# Covering the hydrophobic face of RsfS with a helical minibinder

## The surface to be covered

The target is the ribosomal silencing factor RsfS from a Bacteroidota species, a protein that keeps the large ribosomal subunit from joining the small one. The binder is a 63-residue helical minibinder. The structures and rankings here all come from computer prediction, and no experiment has tested them.

Target sequence: MTGNKSEVILTDKLVKAVIEGIQEKKGKNITILDLRCIENSIAEYFVICEGDSNIHVDAVAESVEEVVRKNAGEKPLHVEGRENAEWILLDYLDVVVHVFQSATRHYYNLEDLWADADRADIENLF

Starting binder sequence: MTKEQYDELMELVEELESLGDNSILVRSIKPPIIENYGKENEPAERLYKPIKRILKYFLKKLQ

Predicted complex (target, then binder):
């Protein structure tokens, strides 16, 4: 069930680069929401992950920016939340990356809001 | 979600828009509100609180 859709999600160049950036700094619990089947969706994908602290969250977001620039040639259109690093949002238009501290991720629970999206979860590398 | 819940959420969206909010996340939340108006199924009933929390988060950032 998830294999075919997970394979398509993982071959998108921008999504792949985002995942690589997260994994480079050991970002955890990566979830990709494929919003393409949701009517009137503005973004194609949300990539959601978490870090253990504000310093970790910041490092993960910085790694995503670096890896996406190198491997996909993209810069974010907008970056939100870097000051506190409780929830950093990187807006690449088609892909929106959410890097949360774990407690903040559970509090806002974006996955439930888009529960109808096709979902892929990436195993942690640790 | 009930009419009362829908009206409350849309008032928050409208307030954010009037203050100049153009974030991708707030724009992405608007369709789920519209699509779930009048629906009483379990997902529609559970969307209200998470959406309200997110909208209030963004509203606080503009004030």
């Amino acid at each position: 069930m998830t294999g075919n859709k997970s394979e398509v999600i993982l071959t998108d160049k921008l999504v792949k680069a985002v995942i690589e950036g997260i994994q480079e700094k050991k970002g955890k619990n990566i979830t990709i929401l494929d919003l393409r089947c949701i009517e009137n969706s503005i973004a194609e994908y949300f990539v959601i992950c978490e870090g253990d602290s504000n310093i970790h969250v910041d490092a993960v977001a910085e790694s995503v920016e670096e890896v996406v620039r190198k491997n996909a040639g993209e810069k974010p259109l907008h970056v939100e939340g870097r000051e506190n690093a409780e929830w950093i949002l990187l807006d690449y238009l088609d892909v929106v990356v959410h890097v949360f501290q774990s407690a903040t991720r559970h509090y806002y629970n974006l996955e439930d809001l888009w529960a109808d999206a096709d979902r892929a979860d990436i195993e942690n590398l640790f | 979600m009930t009419k009362e819940q829908y009206d409350e959420l849309m008032e928050l969206v409208e307030e954010l828009e009037s203050l100049g909010d153009n974030s991708i996340l707030v724009r992405s939340i608007k369709p789920p509100i519209i699509e779930n108006y009048g629906k009483e199924n379990e997902p529609a009933e559970r969307l209200y609180k998470p959406i309200k929390r997110i909208l209030k988060y963004f509203l606080k950032k503009l004030q």

The site poses a mixed problem. Its middle is greasy and aromatic: the target's Ile42, Phe46, Trp87, Leu89, Val96, Leu110, Leu113 and Trp114. Around this lie acidic residues (Glu39, Glu80, Asp91, Asp112) and two tyrosines, Tyr107 and Tyr108. A binder has to bury the middle without leaving charges unmatched at the edge. The starting design does this with helices 2 and 3. Its Ile24, Leu25 and Ile29 cover the strands and Trp114, its Leu47, Ile51 and Ile54 sit on the Leu110–Leu113 helix, and its Arg53, Tyr57 and Lys61 reach the polar rim.

## The Trp114 side and the Glu80 edge

The first mutant is Ile29Trp + Lys61Arg, and it scores below the parent sequence, here the starting design. In the parent sequence, the binder's Ile29 (helix 2) packs against the target's Leu113 and Trp114, while its Lys61 (helix 3) forms a salt bridge with the target's Glu80. The model no longer places the mutant with confidence. Arginine keeps the positive charge, so the bulk of tryptophan is the likelier problem, but the pair leaves this unsettled.

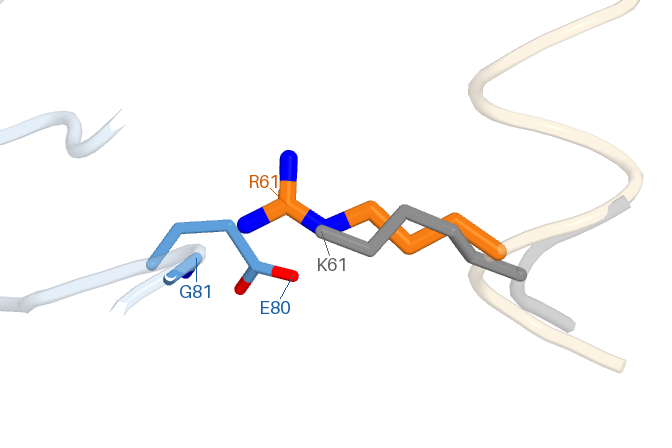
Lys61Arg near the target's Glu80 and Gly81, with the old side chain gray, the new one orange and the target's residues blue; the mutant is laid onto the earlier pose. These views use one predicted model apiece and draw its polar contacts as dashes; the description keeps to bonds found in a majority of the models.

Ile29Gln + Arg53Gln also scores below the parent sequence, again without a trustworthy placement. The binder's Arg53 (helix 3) hydrogen-bonds to the backbone of the target's Tyr107 and lies against that residue. Glutamine at position 29 puts a polar group where a greasy one met Leu113 and Trp114, a plausible cost, though either replacement could be responsible.

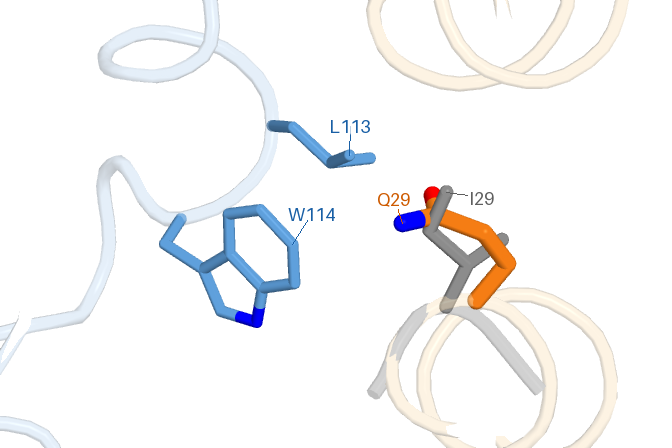
Ile29Gln beside the target's Leu113 and Trp114, with the mutant laid onto the earlier pose.

## Helix 3 over Leu110 and the tyrosines

With Arg27Lys + Ile54Val, predicted affinity decreases. The binder's Arg27 (helix 2) only grazes the target's Ile42, whereas its Ile54 (helix 3) packs against the target's Leu110. The prediction gives no reliable pose for the mutant. Valine is smaller than isoleucine and may fill the space over Leu110 less well; lysine keeps the charge of arginine.

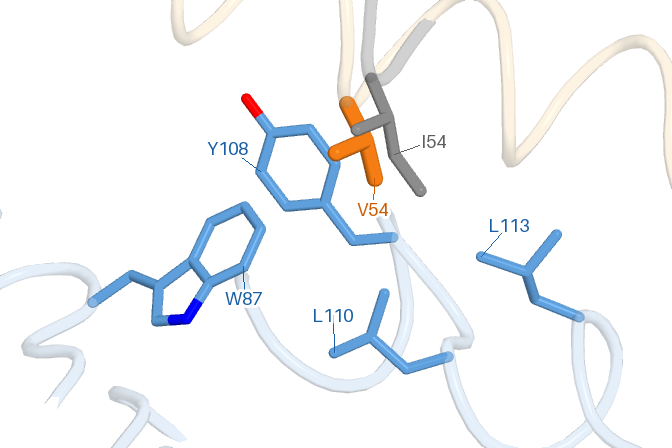
Ile54Val among the target's Trp87, Tyr108, Leu110 and Leu113.

Leu47Phe + Lys61His scores level with the parent sequence, so neither replacement is carried forward. The binder's Phe47 (helix 3) still packs against the target's Leu113, as Leu47 does. His61 gives up the salt bridge with Glu80 and hydrogen-bonds to the target's Asn84 instead. Elsewhere, the binder's Leu25 gains the target's Leu89 and its Ile54 gains Trp87, while its Pro31 loses Asn40. These gains and losses may roughly cancel.

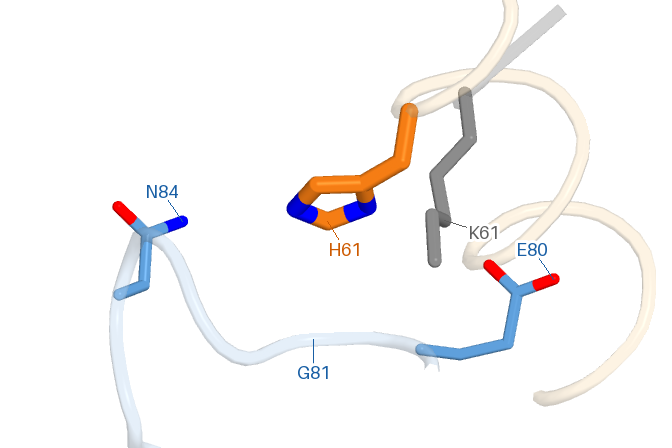
Lys61His near the target's Glu80, Gly81 and Asn84.

Arg53Glu + Ile54Met scores below the parent sequence. The starting contacts are the binder's Arg53 with the target's Tyr107 and its Ile54 with Leu110, and the mutant has no confident placement to compare with them. Glutamate reverses the charge on a target surface already rich in acids, which probably hurts, but methionine at position 54 changes at the same time.

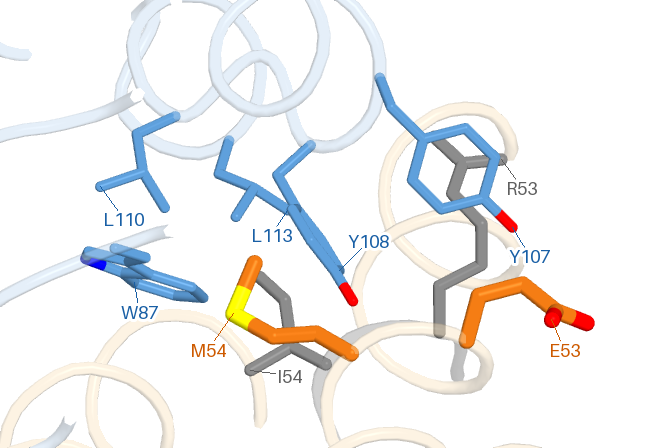
Arg53Glu and Ile54Met near the target's Trp87, Tyr107, Tyr108, Leu110 and Leu113.

## The strand face and the Leu113 helix

Arg27Tyr + Ser28Phe ranks about equal to the parent sequence, which stays in place. The binder shifts into a different pose. Its Tyr27 now packs against the target's His78, Leu89 and Asp91 and hydrogen-bonds to Asp91. Its Phe28, replacing a serine that touches Trp114, covers the target's Ile42, Phe46, Leu89, Val96 and His98. Aromatic groups evidently can find partners on this face, yet the contacts do not show why so many new ones bring no gain.

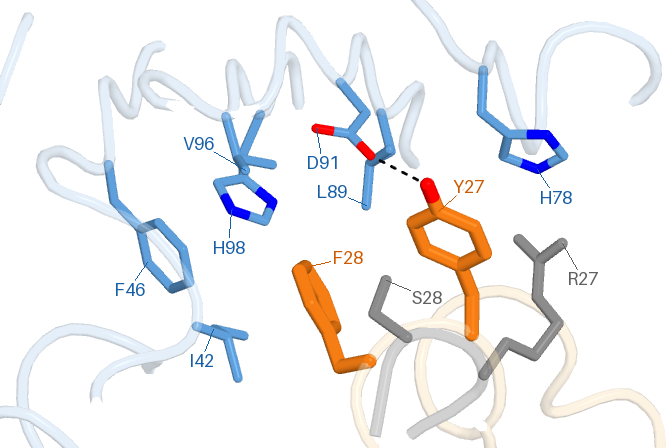
Arg27Tyr and Ser28Phe with the target's Ile42, Phe46, His78, Leu89, Asp91, Val96 and His98, the old binder laid onto the new pose.

For Leu47Met + Ile51Met, predicted affinity increases, and both replacements are carried forward. The two binder residues sit on helix 3 and pack against the target's Leu113 before and after. The binder also gains contacts from Leu25 to the target's His98, from Arg46 to Asp112 and from Ile54 to Trp87, and loses the one from Pro31 to Asn40. Methionine is flexible as well as greasy, which may let the helix settle better on Leu113; the two replacements cannot be ranked separately.

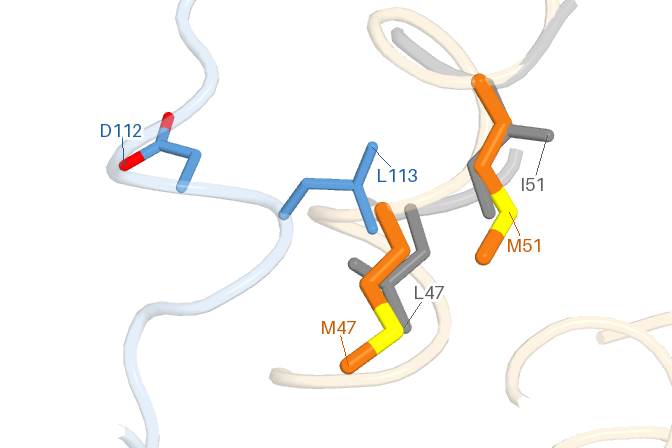
Leu47Met and Ile51Met near the target's Asp112 and Leu113.

## Trp87 and the two tyrosines

Arg27Phe + Tyr57Trp scores far below the parent sequence. The binder's Tyr57 (helix 3) packs against the target's Trp87 and Tyr108, and its Arg27 makes only slight contact with Ile42. No confident pose remains to show what the new side chains do. Tryptophan is larger than tyrosine and may crowd the two target aromatics, but the charge lost at position 27 is an equally open explanation.

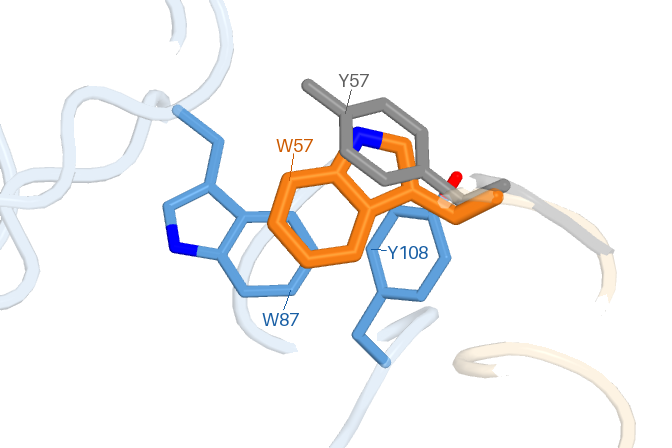
Tyr57Trp beside the target's Trp87 and Tyr108, with the mutant laid onto the earlier pose.

Arg53Glu, now alone, scores far below the parent sequence. The binder's Arg53 hydrogen-bonds to the backbone of the target's Tyr107 and packs against both Tyr107 and Tyr108; with glutamate, the model loses confidence in the placement. Here the result belongs to one replacement, and the likely reason is a negative charge facing an acidic target.

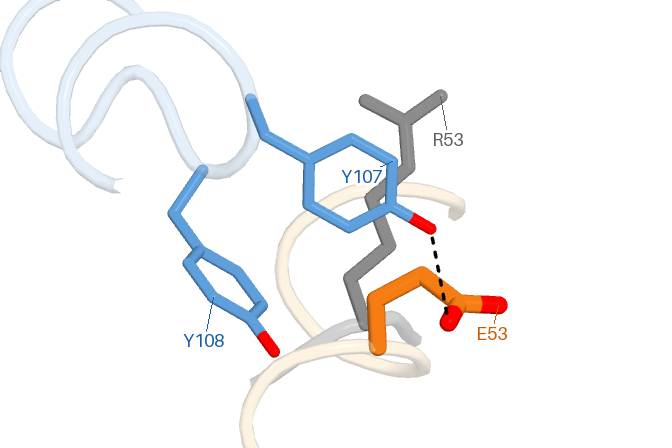
Arg53Glu beside the target's Tyr107 and Tyr108.

## Asp112 and the aromatic cluster

Ile29Val + Arg46Asn leads to a large drop in predicted affinity. The binder's Ile29 packs against the target's Leu113 and Trp114, and its Arg46 (helix 3) lies against Asp112. The mutant has no dependable pose. Valine offers less greasy surface and asparagine has no positive charge to set against Asp112; either loss, or both, could matter.

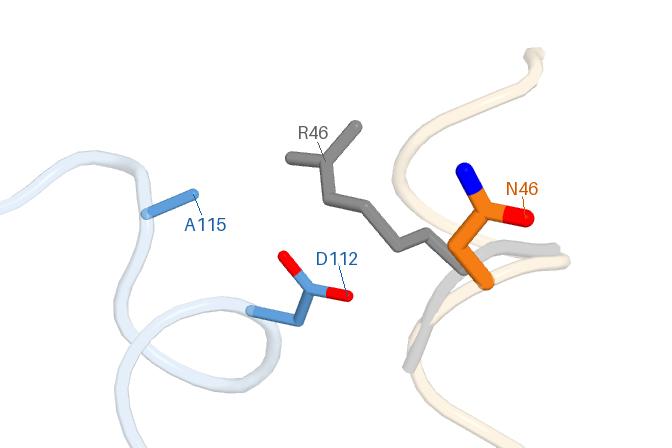
Arg46Asn near the target's Asp112 and Ala115, with the mutant laid onto the earlier pose.

Leu25Phe + Arg46Val scores below the parent sequence. The binder's Leu25 (helix 2) sits among the target's Phe46, Trp87, His98 and Trp114, and no settled arrangement is predicted once it becomes phenylalanine. The larger ring may not fit this crowded spot, but the mutant also loses the positive charge near Asp112.

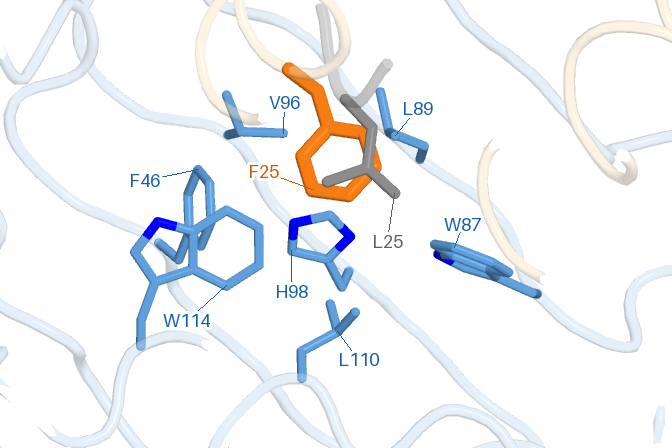
Leu25Phe among the target's Phe46, Trp87, Leu89, Val96, His98, Leu110 and Trp114.

Leu25Phe + Ile54Ala scores far below the parent sequence. The binder's Ile54 packs against the target's Trp87, Tyr108 and Leu110, and alanine is too short to replace much of that contact. The mutant's pose is again uncertain, and the phenylalanine at position 25 may share the blame.

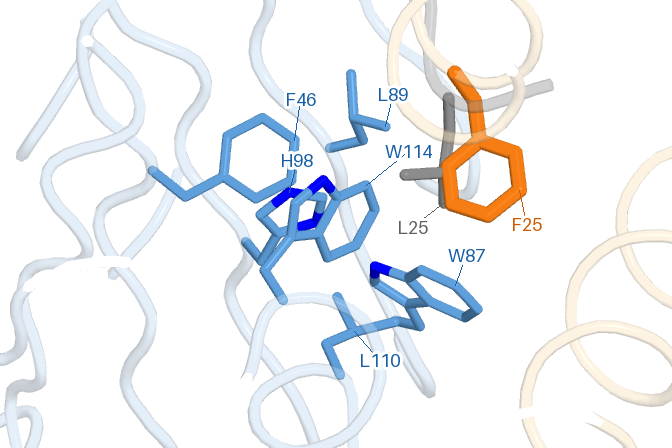
Leu25Phe, from the mutant that also carries Ile54Ala, among the target's Phe46, Trp87, Leu89, His98, Leu110 and Trp114.

## Tyr107 and the Leu113 helix again

Ser18Ala + Arg53Gln scores above the parent sequence, and both replacements are kept. The binder's residue 18, on helix 1, has no steady contact with the target in either form. Its Gln53 still hydrogen-bonds to the target's Tyr107 and packs against Tyr107 and Tyr108. A neutral polar side chain seems sufficient here, which fits the failure of glutamate. It also casts more suspicion on Ile29Gln in the earlier pair with Arg53Gln, although the parent sequence has changed since. How much Ser18Ala contributes is unknown.

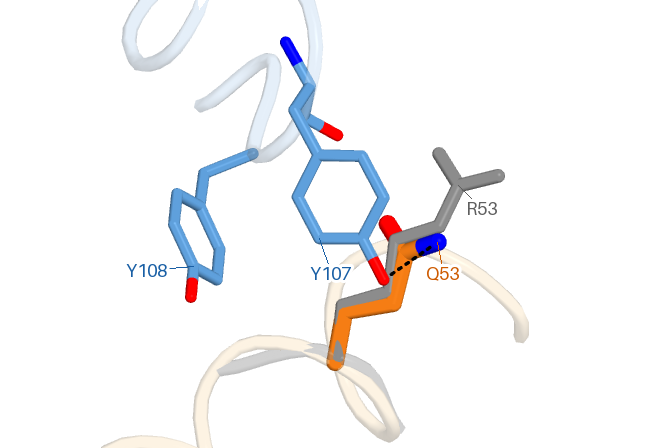
Arg53Gln beside the target's Tyr107 and Tyr108.

Pro50Leu + Met51Phe scores below the parent sequence, and the binder adopts a different pose. Its Pro50 (helix 3) had brushed the target's Tyr108 and Asn109; Leu50 instead packs against Ile42 and Leu89. Met51 had packed against Leu113, but Phe51 finds no steady contact. Losing that greasy contact is a likely part of the cost.

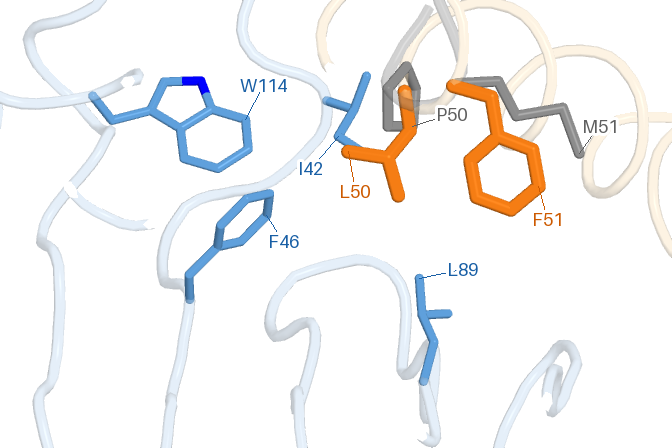
Pro50Leu and Met51Phe with the target's Ile42, Phe46, Leu89 and Trp114, the old binder laid onto the new pose.

## The edges at Trp114 and Glu80

Ser28Pro + Glu35Asp scores far below the parent sequence. The binder's Ser28 packs against the target's Trp114, and its Glu35, also on helix 2, sits uncomfortably close to the like-charged Glu39. Aspartate keeps that negative charge, so it offers no obvious relief. Proline tends to disrupt helices and is the likelier cause, though the missing confident pose hides the details.

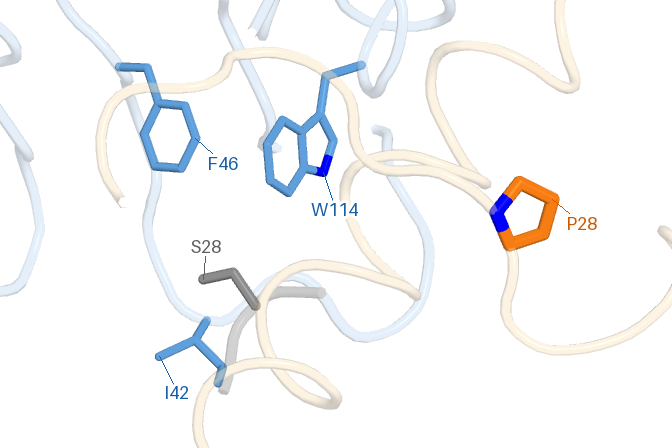
Ser28Pro near the target's Ile42, Phe46 and Trp114, with the mutant laid onto the earlier pose.

Phe58Tyr, a single replacement, scores above the parent sequence and is carried forward. The binder's Phe58 (helix 3) packs against the target's Glu80 and Trp87. Tyr58 gives up Trp87 but stays against Glu80 and hydrogen-bonds to it, so the added hydroxyl probably suits this polar edge. The binder's Ile24, Arg27 and Pro50 also gain contacts with the target's Leu89, Ile42 and Asn109 respectively.

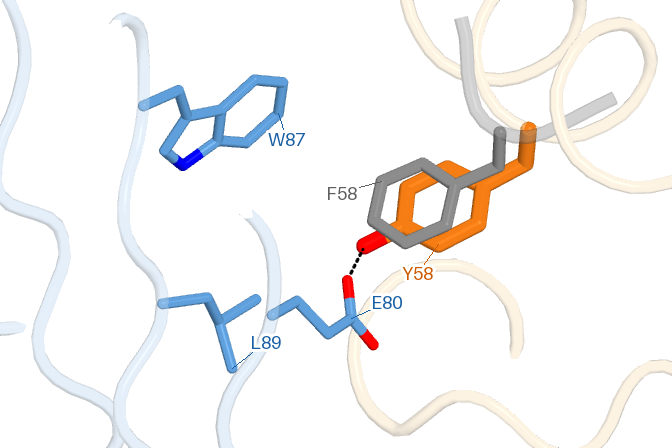
Phe58Tyr near the target's Glu80, Trp87 and Leu89.

Pro32Phe + Pro43Ile scores far below the parent sequence, which therefore stands. The binder's Pro32 (helix 2) packs against the target's Trp114, and its Pro43 (helix 3) only skims Ala115 and Asp116. The model has no confident placement for the mutant. Phenylalanine may be too bulky beside Trp114, but the contacts cannot separate the two replacements.

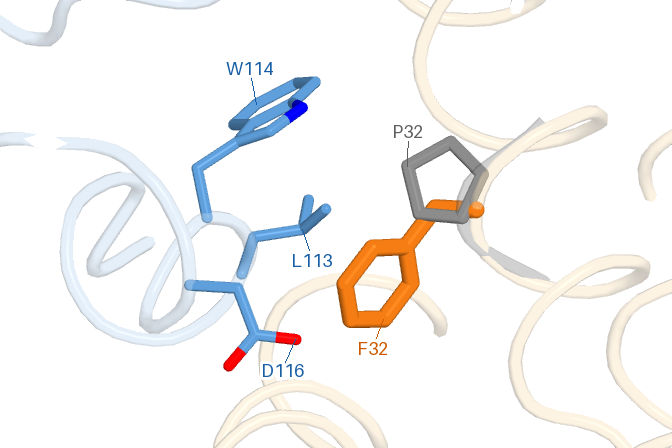
Pro32Phe near the target's Leu113, Trp114 and Asp116, with the mutant laid onto the earlier pose.

## What this target wants from a binder

The best design carries Ser18Ala + Leu47Met + Ile51Met + Arg53Gln + Phe58Tyr and scores far above the starting design, with a confidently predicted interface.

Final binder sequence: MTKEQYDELMELVEELEALGDNSILVRSIKPPIIENYGKENEPAERMYKPMKQILKYYLKKLQ

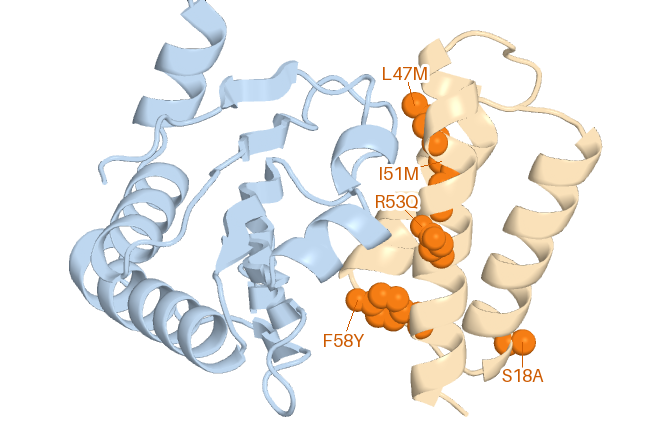
The whole final complex, with the target pale blue, the binder pale orange and the side chains that differ from the starting design as orange spheres.

The predictions favor a greasy core on helix 2, with the binder's Ile24, Leu25 and Ile29 against the target's strands, Leu113 and Trp114. Every mutant that alters Leu25 or Ile29 scores lower, but always with a second replacement present. On helix 3, methionines at positions 47 and 51 suit Leu113 as a pair, and Ile54 is best left as it is: valine, methionine and alanine all appear in weaker mutants, each with a partner.

At the rim, position 53 wants a side chain that can hydrogen-bond to Tyr107 without a negative charge. Glutamate there is the clearest thing to avoid, since it fails alone. Tyrosine at position 58 is the clearest gain, pairing an aromatic ring with a hydrogen bond to Glu80. Positive charges at positions 46 and 61 match Asp112 and Glu80 in the final model, though histidine at 61 came out level in its pair.

More tentatively, the predictions advise against proline at position 28, phenylalanine at 32 or 51, and tryptophan at 57, each tried only in combination. The binder's Glu35 remains close to the target's Glu39, a like-charge contact that shortening to aspartate does not address.